# Nanobody recognition of a Pseudomonas DUF4178 protein

A glutamate on one β-strand of the target lay where the CDR1 and CDR3 loops of the starting nanobody converged. Around it were neighboring strands and a loop rich in small residues. The target was a DUF4178 domain-containing protein from Pseudomonas, possibly a single domain of it.

Target sequence: MNISRSEKGWPVIDRGDVPPVSGRLNGILKVQDEEAIPVTATGLYFYWIKDPPYFFLLVEDNRIEMELTLRGEELKEGEKYVIDMKNPSDVEATLLWKGSAGQSESDKVGELYVRFITPEGDFERIEGNFSFEYTEMGVGFERKVEFSCQNFSFKVPK

Starting nanobody: QVQLQESGGGLVQPGGSLRLSCAASGSLSRLYRMGWYRQAPGKQREPVAISLDEDESQYAEPVKGRFTISRDNAQNKVYLQMNSLKPEDTAVYYCWLISALQPGESWGQGTQVTVSS

Modelled complex:
């Protein structure tokens, strides 16, 4: 377990501390008016705790050298969560990929929907969708970035 | 949060050179970006040079050909070699980092670069 915490009080996570989970996540990355880039997770990593409540999802797509994280407090079946950095209950997203400028950006804004959390033996299956957008601001340019995942499904230990 | 420690600023004559360095400590993902922004008095902070990955970098137009960013991935450090310095390069230079494992952007405390004859 990580012992460091951010300004929002969330644990600071080492990648090696986040266990891999089995499942799938497919998405679409769209940058401005460019052709949409299909995303297929080549790595899924998930971690959650109850006290204080916290979850962390890391999605990798190694073909495009992408890392996407979603983090927040509690995930409940049937709940929708705002992706925004303004409240403790908001979900925070961070997105990097080989083509990103890696420069200043507006806050990411969107929504995470947790459709199902279903018991499966020693695991729970989490299913849902999410999307968000932001403006990436580089040296002398701005471009709109959108990411959407219409359906994800992965298993986490109870 | 990732912590950034800058060094290398100072006072230099026009035409001179300085090398800034920044070390990152804390939890970093495989994909992280480091770079340098600067803020002159009365102006907004602006990007100067960003290291995108091992082989790719971006530079603001006023510094192209004069500034070079480089990385030491083993030490999680980034350097900014500033040559042919001009008075208009006078600013506080901030180390900057973003990583998927850390919320938001990380900033150093800044180091003053003054180019004066």
């Amino acid at each position: 377990m990580n012992i460091s915490r951010s300004e929002k009080g969330w644990p600071v996570i080492d990648r090696g501390d986040v266990p891999p989970v089995s499942g799938r996540l497919n998405g679409i990355l769209k940058v401005q008016d460019e052709e949409a880039i299909p995303v297929t997770a080549t790595g899924l990593y998930f971690y959650w705790i109850k006290d204080p409540p916290y979850f962390f999802l890391l999605v990798e797509d190694n073909r495009i050298e992408m890392e996407l994280t979603l983090r927040g407090e509690e995930l409940k079946e049937g709940e929708k969560y705002v992706i925004d950095m303004k409240n403790p209950s908001d979900v925070e997203a961070t997105l990097l990929w080989k083509g990103s400028a890696g420069q200043s950006e507006s806050d990411k804004v969107g929504e995470l929907y947790v459709r199902f959390i279903t018991p499966e033996g020693d695991f729970e299956r989490i299913e849902g969708n999410f999307s968000f957008e932001y403006t990436e601001m580089g040296v002398g340019f701005e471009r709109k970035v959108e990411f959407s995942c219409q359906n994800f499904s992965f298993k986490v230990p109870k | 949060q990732v912590q950034l420690q800058e060094s290398g600023g100072g006072l230099v004559q026009p035409g001179g050179s300085l090398r800034l360095s920044c070390a990152a400590s804390g939890s970093l993902s495989r994909l992280y970006r480091m770079g340098w922004y600067r803020q002159a008095p009365g102006k907004q902070r602006e990007p100067v040079a960003i290291s995108l990955d091992e082989d790719e970098s971006q530079y603001a137009e006023p510094v192209k050909g004069r500034f070079t960013i480089s990385r030491d991935n083993a030490q999680n450090k980034v350097y900014l070699q500033m040559n042919s310095l001009k008075p208009e390069d006078t600013a506080v230079y901030y180390c900057w980092l973003i990583s998927a494992l850390q919320p938001g952007e990380s900033w150093g405390q800044g180091t003053q670069v003054t180019v004066s004859s």

All structures and binding effects described here were predicted by computation, and none was measured. Each variant was made from the best design so far and compared with it. Residues are numbered sequentially along each chain, without an antibody numbering scheme.

## 1. p.Arg33Tyr

Binder Arg33, in CDR1, hydrogen-bonded to the target's Trp97 backbone and to its Ser100. With tyrosine there, the variant came out far behind in the prediction. It could not be docked reliably, so its contacts were unknown. A rigid phenol probably could not replace arginine's flexible reach and multiple hydrogen-bond donors.

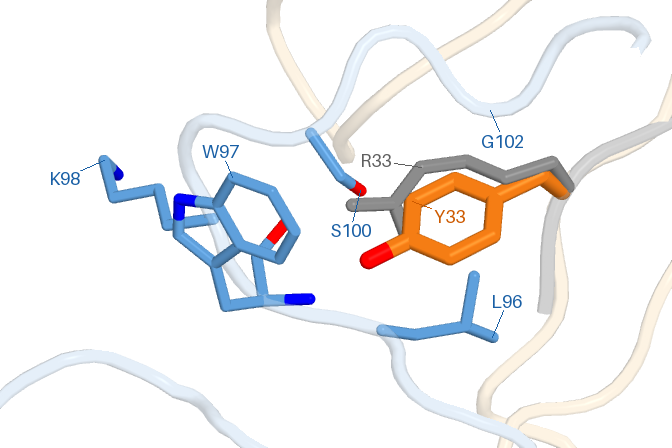
p.Arg33Tyr laid onto the earlier design's pose near target Trp97 and Ser100, with the old side chain gray, the new one orange and target residues blue. Each close-up shows one of several predicted models, with close polar atoms joined by dashes; the description keeps to bonds found in a majority of the models.

## 2. p.Arg33Val

Valine was next to replace the arginine that bonded to target Trp97 and Ser100. This variant was predicted to bind far more weakly, again without a trustworthy placement. Valine's short hydrocarbon side chain cannot form hydrogen bonds, which plausibly left that stretch of the target without a partner.

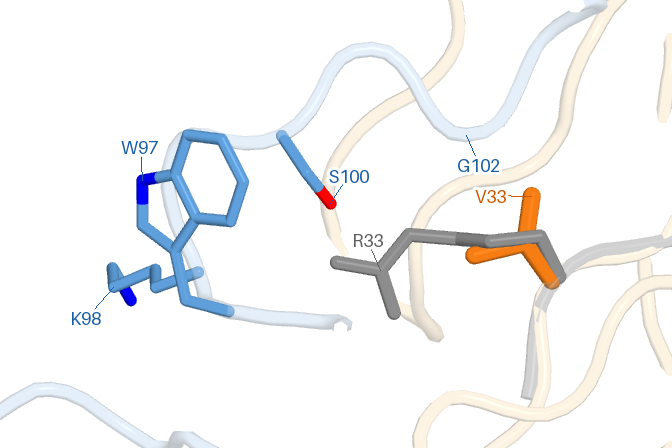
p.Arg33Val laid onto the earlier design's pose near target Trp97, Lys98 and Ser100.

## 3. p.Ile98His

In CDR3, binder Ile98 rested against target Leu96. The histidine variant came out behind in the prediction, and its position on the target was uncertain. A polar imidazole was probably a poorer neighbor for leucine than an aliphatic side chain.

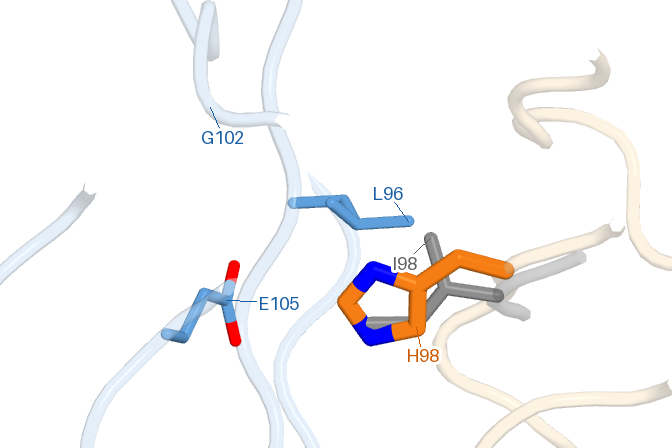
p.Ile98His with target Leu96 and Gly102.

## 4. p.Gln58Asn

Binder Gln58, in CDR2, only grazed target Ala101. Shortening it to asparagine left predicted binding about the same, and the edit was not kept. Asn58 lay against target Val139, and binder Tyr37 gained hydrogen bonds to the target backbone at Gln103 and Met137. Binder Arg30 lost its backbone bond to target Glu67, so gains and losses may have offset each other.

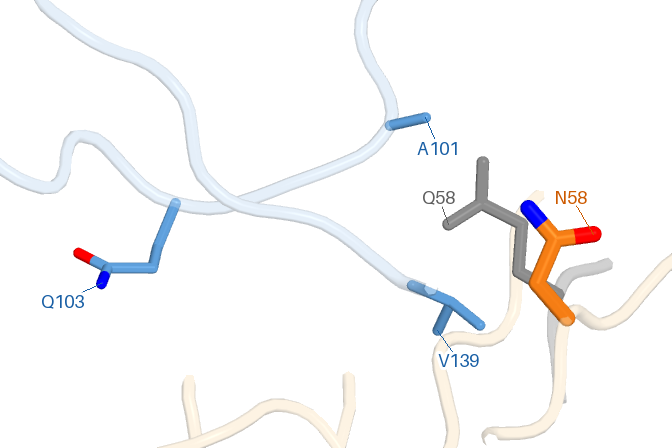
p.Gln58Asn with target Ala101 and Val139.

## 5. p.Gln58Ile

The same glutamine, at the fringe of target Ala101, became isoleucine. The prediction was essentially level, and glutamine stayed. Ile58 also reached target Val139, while binder Tyr37 and Glu105 gained hydrogen bonds. Since an amide and a hydrocarbon fared alike, this position seemed to contribute little.

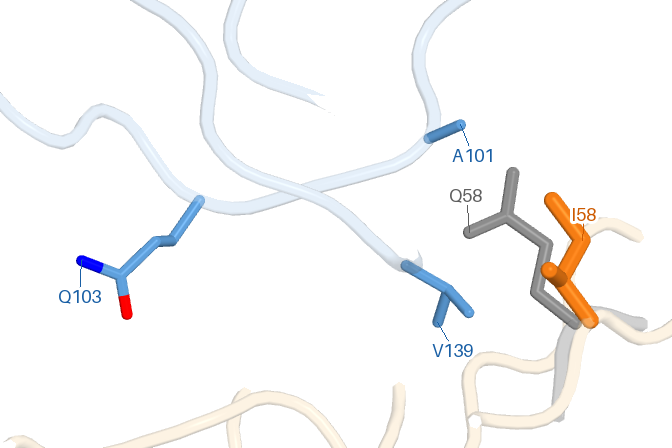
p.Gln58Ile with target Ala101 and Val139.

## 6. p.Ala100Val

Binder Ala100, in CDR3, touched target Glu67, and its backbone hydrogen-bonded to target Thr69 and Arg71. With valine, the nanobody was predicted to bind more tightly, and this became the best design so far.

Val100 kept those interactions and added side-chain contact with target Thr69, Thr94 and Leu96. Its extra methyl groups probably filled space that alanine had left over the strands, and β-branching suits an extended backbone.

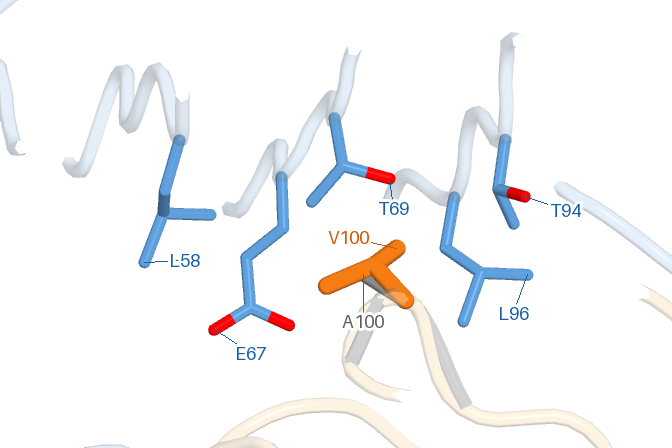
p.Ala100Val among target Glu67, Thr69, Thr94 and Leu96.

## 7. p.Ile98Leu

In the Val100 design, binder Ile98 lay against target Thr94 and Leu96. Its isomer leucine made no appreciable difference to the prediction and was not adopted. Leu98 kept target Leu96 and exchanged Thr94 for Gly102. Taken with the histidine variant, this suggested that aliphatic character mattered more here than branching.

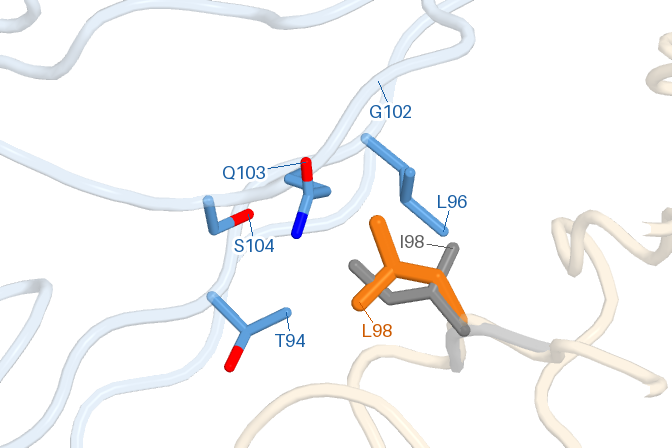
p.Ile98Leu with target Thr94, Leu96 and Gly102.

## 8. p.Arg30Phe

Binder Arg30, in CDR1, hydrogen-bonded to target Asn62 and, through its own backbone, to target Glu67. Phenylalanine was predicted to weaken binding. Only the backbone bond survived. The ring had no donor for Asn62, and removing a positive charge near the target's glutamates may have added to the cost.

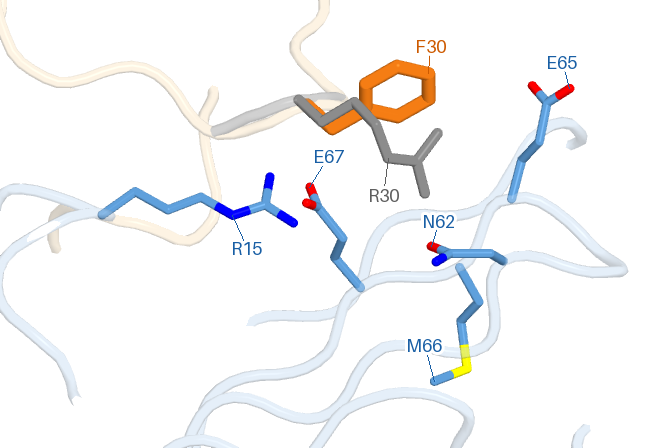
p.Arg30Phe with target Asn62, Glu65 and Glu67.

## 9. p.Glu105Asp

Binder Glu105, in CDR3, leaned on target Gln103. The aspartate variant came out ahead in the prediction, and the edit was carried forward alongside Val100.

Asp105 retained that contact and hydrogen-bonded to both the backbone and side chain of target Ser104. The shorter side chain probably held its carboxylate at a better distance, with less flexibility to lose. This apparently outweighed the loss of hydrogen bonds from binder Arg30 to target Glu67 and from binder Arg33 to target Ser100.

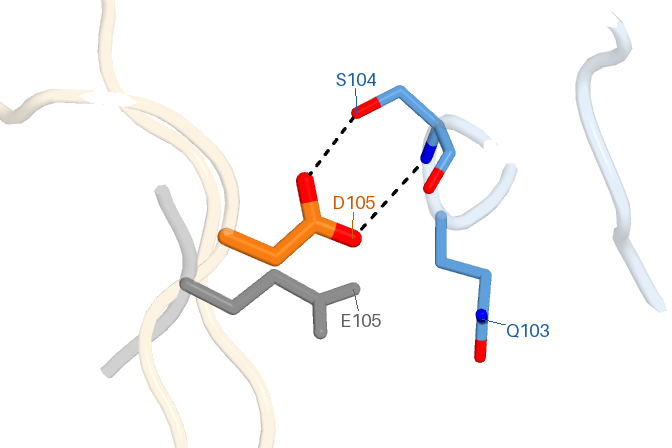
p.Glu105Asp with target Gln103 and Ser104.

## 10. p.Leu101Asp

Binder Leu101, in CDR3, nestled against target Arg15 and Phe56, with a backbone hydrogen bond to target Arg71. Aspartate put the variant far behind in the prediction. Asp101 merely brushed the two arginines, formed no salt bridge with either, and lost Phe56 and the backbone bond. Despite the nearby positive charges, this site seemed to need a larger side chain to cover it.

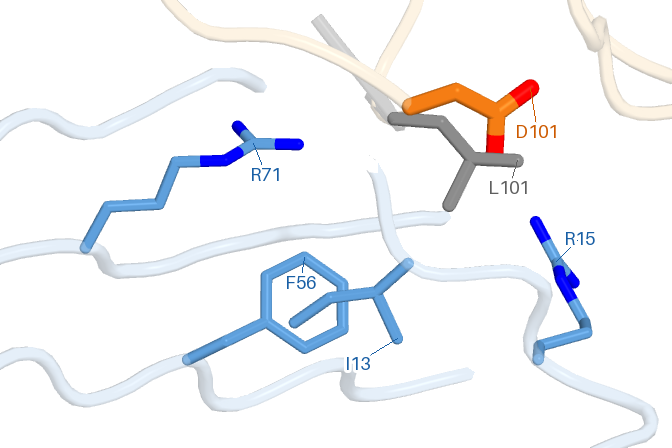
p.Leu101Asp with target Arg15, Phe56 and Arg71.

## 11. p.Leu101Tyr

Tyrosine then replaced the leucine beside target Arg15 and Phe56. Predicted binding was tighter, and the best design so far now carried Val100, Tyr101 and Asp105.

Tyr101 kept the backbone bond to target Arg71 and, leaving Phe56, lay along target Ile13, Asp14 and Arg15. Binder Arg30 also regained its backbone bond to target Glu67. A broad ring with a polar tip may have suited this mixed polar and nonpolar surface.

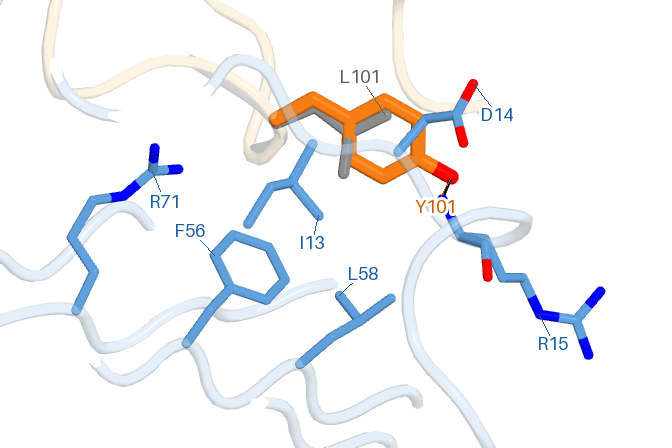
p.Leu101Tyr with target Ile13, Asp14, Arg15 and Phe56.

## 12. p.Asp105Leu

Binder Asp105 touched target Gln103 and Ser104 and hydrogen-bonded to the serine. The leucine variant was predicted to bind much more weakly. Leu105 still touched both residues but made no hydrogen bonds, and binder Tyr37 lost its bonds to the target backbone at Gln103 and Met137. Contact alone apparently could not substitute for the carboxylate's polar interactions.

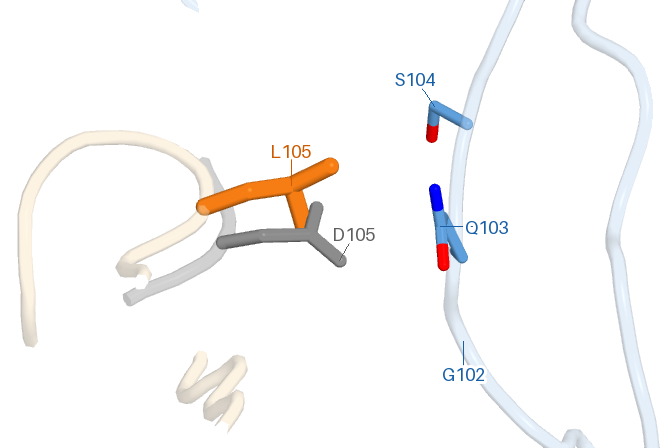
p.Asp105Leu with target Gln103 and Ser104.

## 13. p.Arg33Thr

By this stage, binder Arg33 hydrogen-bonded to the target backbone at Trp97, Lys98 and Ser100. Threonine came out far behind in the prediction. Thr33 bonded to the target's Ser100 backbone and touched its Ala101, but did not reach Trp97 or Lys98. Binder Ser29 and Tyr37 also lost hydrogen bonds. Like tyrosine and valine, threonine presumably could not span the backbone carbonyls as a guanidinium group can.

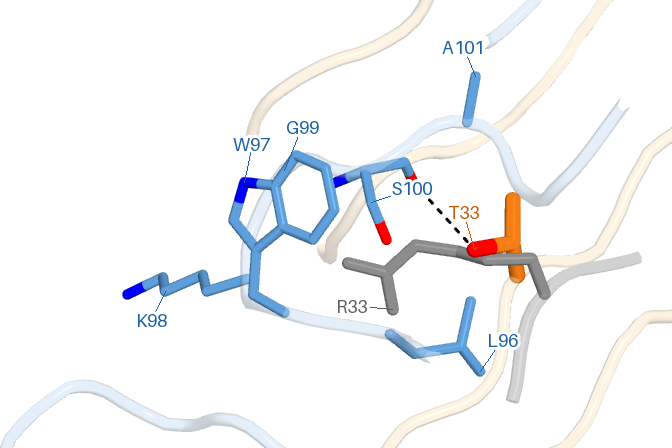
p.Arg33Thr with target Trp97, Lys98, Ser100 and Ala101.

## 14. p.Asp105Gln

Glutamine took the place of the aspartate bonded to target Ser104. Much weaker binding was predicted. Gln105 only skimmed target Gln103, the Ser104 bonds disappeared, and binder Tyr37 again lost its bonds to the target backbone. Polarity alone seemed insufficient: comparison with glutamate and leucine pointed to a need for both short reach and a carboxylate.

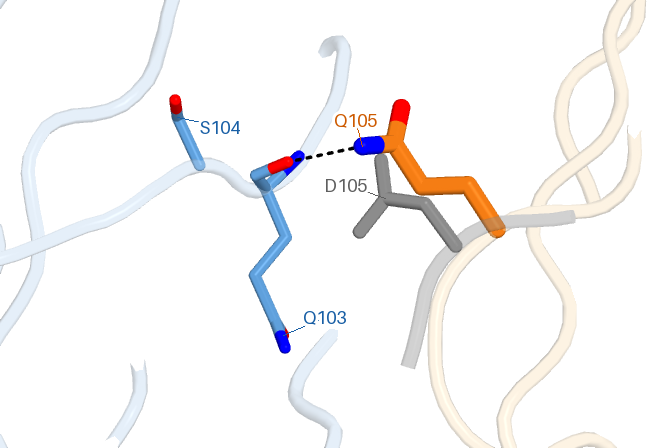
p.Asp105Gln with target Gln103 and Ser104.

## 15. p.Tyr101Phe

This edit removed the hydroxyl from binder Tyr101, which lay along target Ile13, Asp14 and Arg15. The variant fell far behind in the prediction. Phe101 kept target Ile13, Arg15 and the backbone bond to Arg71, but left Asp14 for Phe56 and Leu58. Binder Pro103 lost contact with target Arg71.

The hydroxyl may have helped orient the ring, but it had no modelled hydrogen bond, and the contacts did not fully explain so large an effect.

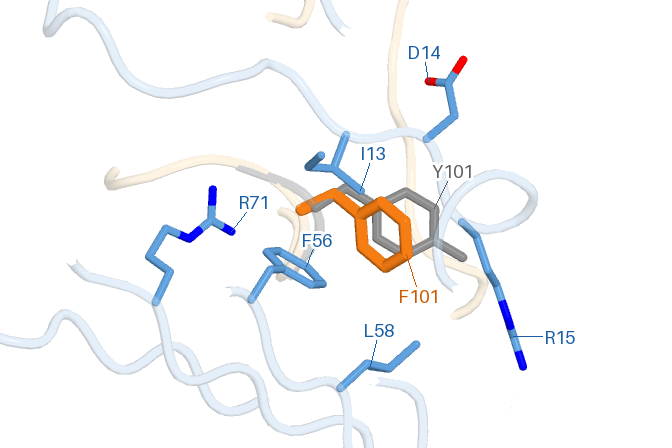
p.Tyr101Phe with target Ile13, Asp14, Arg15, Phe56 and Leu58.

## 16. p.Leu31Ile

Binder Leu31, in CDR1, sat among target Glu65, Met66, Glu67, Leu96 and Trp97, and its backbone hydrogen-bonded to Glu67. With isoleucine, predicted binding was far weaker. Ile31 lost target Met66 and Trp97, and the backbones of binder residues 30 and 31 both lost their bonds to Glu67. Branching closer to the backbone probably spoiled a snug fit.

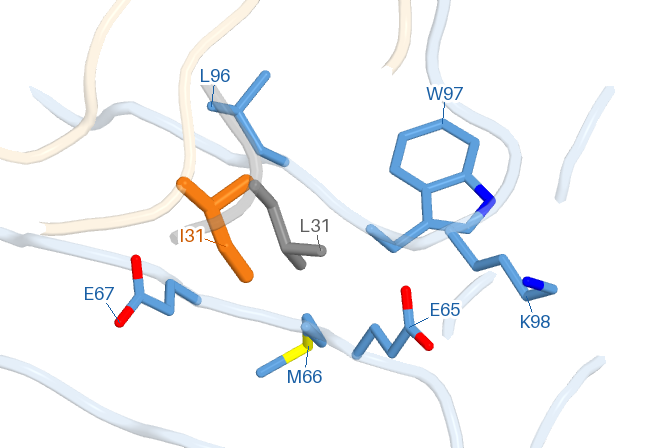
p.Leu31Ile among target Glu65, Met66, Glu67, Leu96 and Trp97.

## 17. p.Pro103His

Binder Pro103, in CDR3, fitted against target Trp10, Arg71 and Glu92. Histidine left the variant far behind in the prediction. His103 kept target Trp10 and hydrogen-bonded to Glu92 but lost Arg71, while binder Tyr37 lost its bonds to the target backbone. Proline's ring may have held CDR3 in a shape worth more than the new bond.

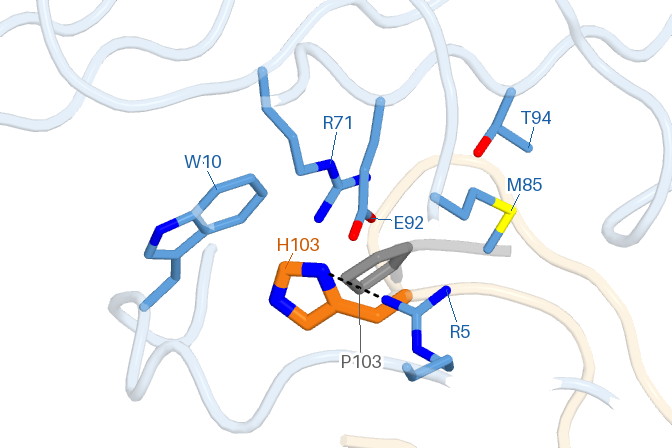
p.Pro103His with target Trp10, Arg71 and Glu92.

## 18. p.Gly104Tyr

The backbone of binder Gly104, in CDR3, hydrogen-bonded to target Glu92 and Thr94. The tyrosine variant was predicted to bind far more weakly. Tyr104 touched target Met85, but both backbone bonds were gone. Glycine's lack of a side chain probably allowed a close approach that the bulky ring prevented.

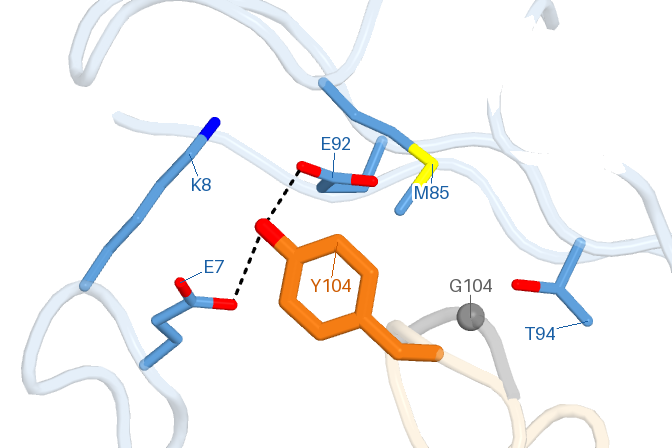
p.Gly104Tyr with target Met85, Glu92 and Thr94.

## The resulting design

The best design overall was variant 11, p.Ala100Val+p.Leu101Tyr+p.Glu105Asp. It came out far ahead of the starting nanobody in the prediction, with a confidently modelled interface.

Final nanobody: QVQLQESGGGLVQPGGSLRLSCAASGSLSRLYRMGWYRQAPGKQREPVAISLDEDESQYAEPVKGRFTISRDNAQNKVYLQMNSLKPEDTAVYYCWLISVYQPGDSWGQGTQVTVSS

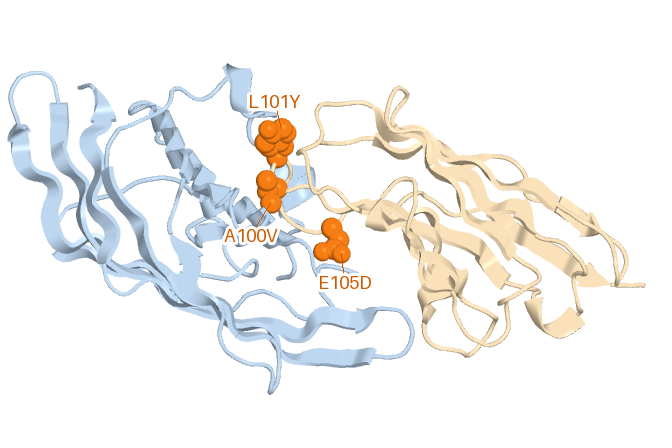
The whole final complex, with the target pale blue, the binder pale orange and the side chains that differ from the start as orange spheres.

## What the target wanted from a binder

In CDR1, the predictions favored arginine at binder position 33, reaching the target backbone at Trp97, Lys98 and Ser100. They also favored leucine at 31, fitted between target Met66 and Trp97, and arginine at 30, near the target's glutamates.

In CDR3, they favored an aliphatic residue at binder position 98 and valine at 100, both against target Thr94 and Leu96. Tyrosine was preferred at 101, along target Ile13 to Arg15, and aspartate at 105, bonded to target Ser104. Binder Pro103 and Gly104 were best left in place beside target Glu92, whereas position 58 in CDR2 tolerated both replacements tried.

The predictions disfavored losing either CDR1 arginine, placing histidine at binder position 98 or 103, adding bulk at 104, and putting aspartate at 101 or a neutral side chain at 105. Even conservative edits called for caution: isoleucine at 31 and phenylalanine at 101 both carried large predicted costs.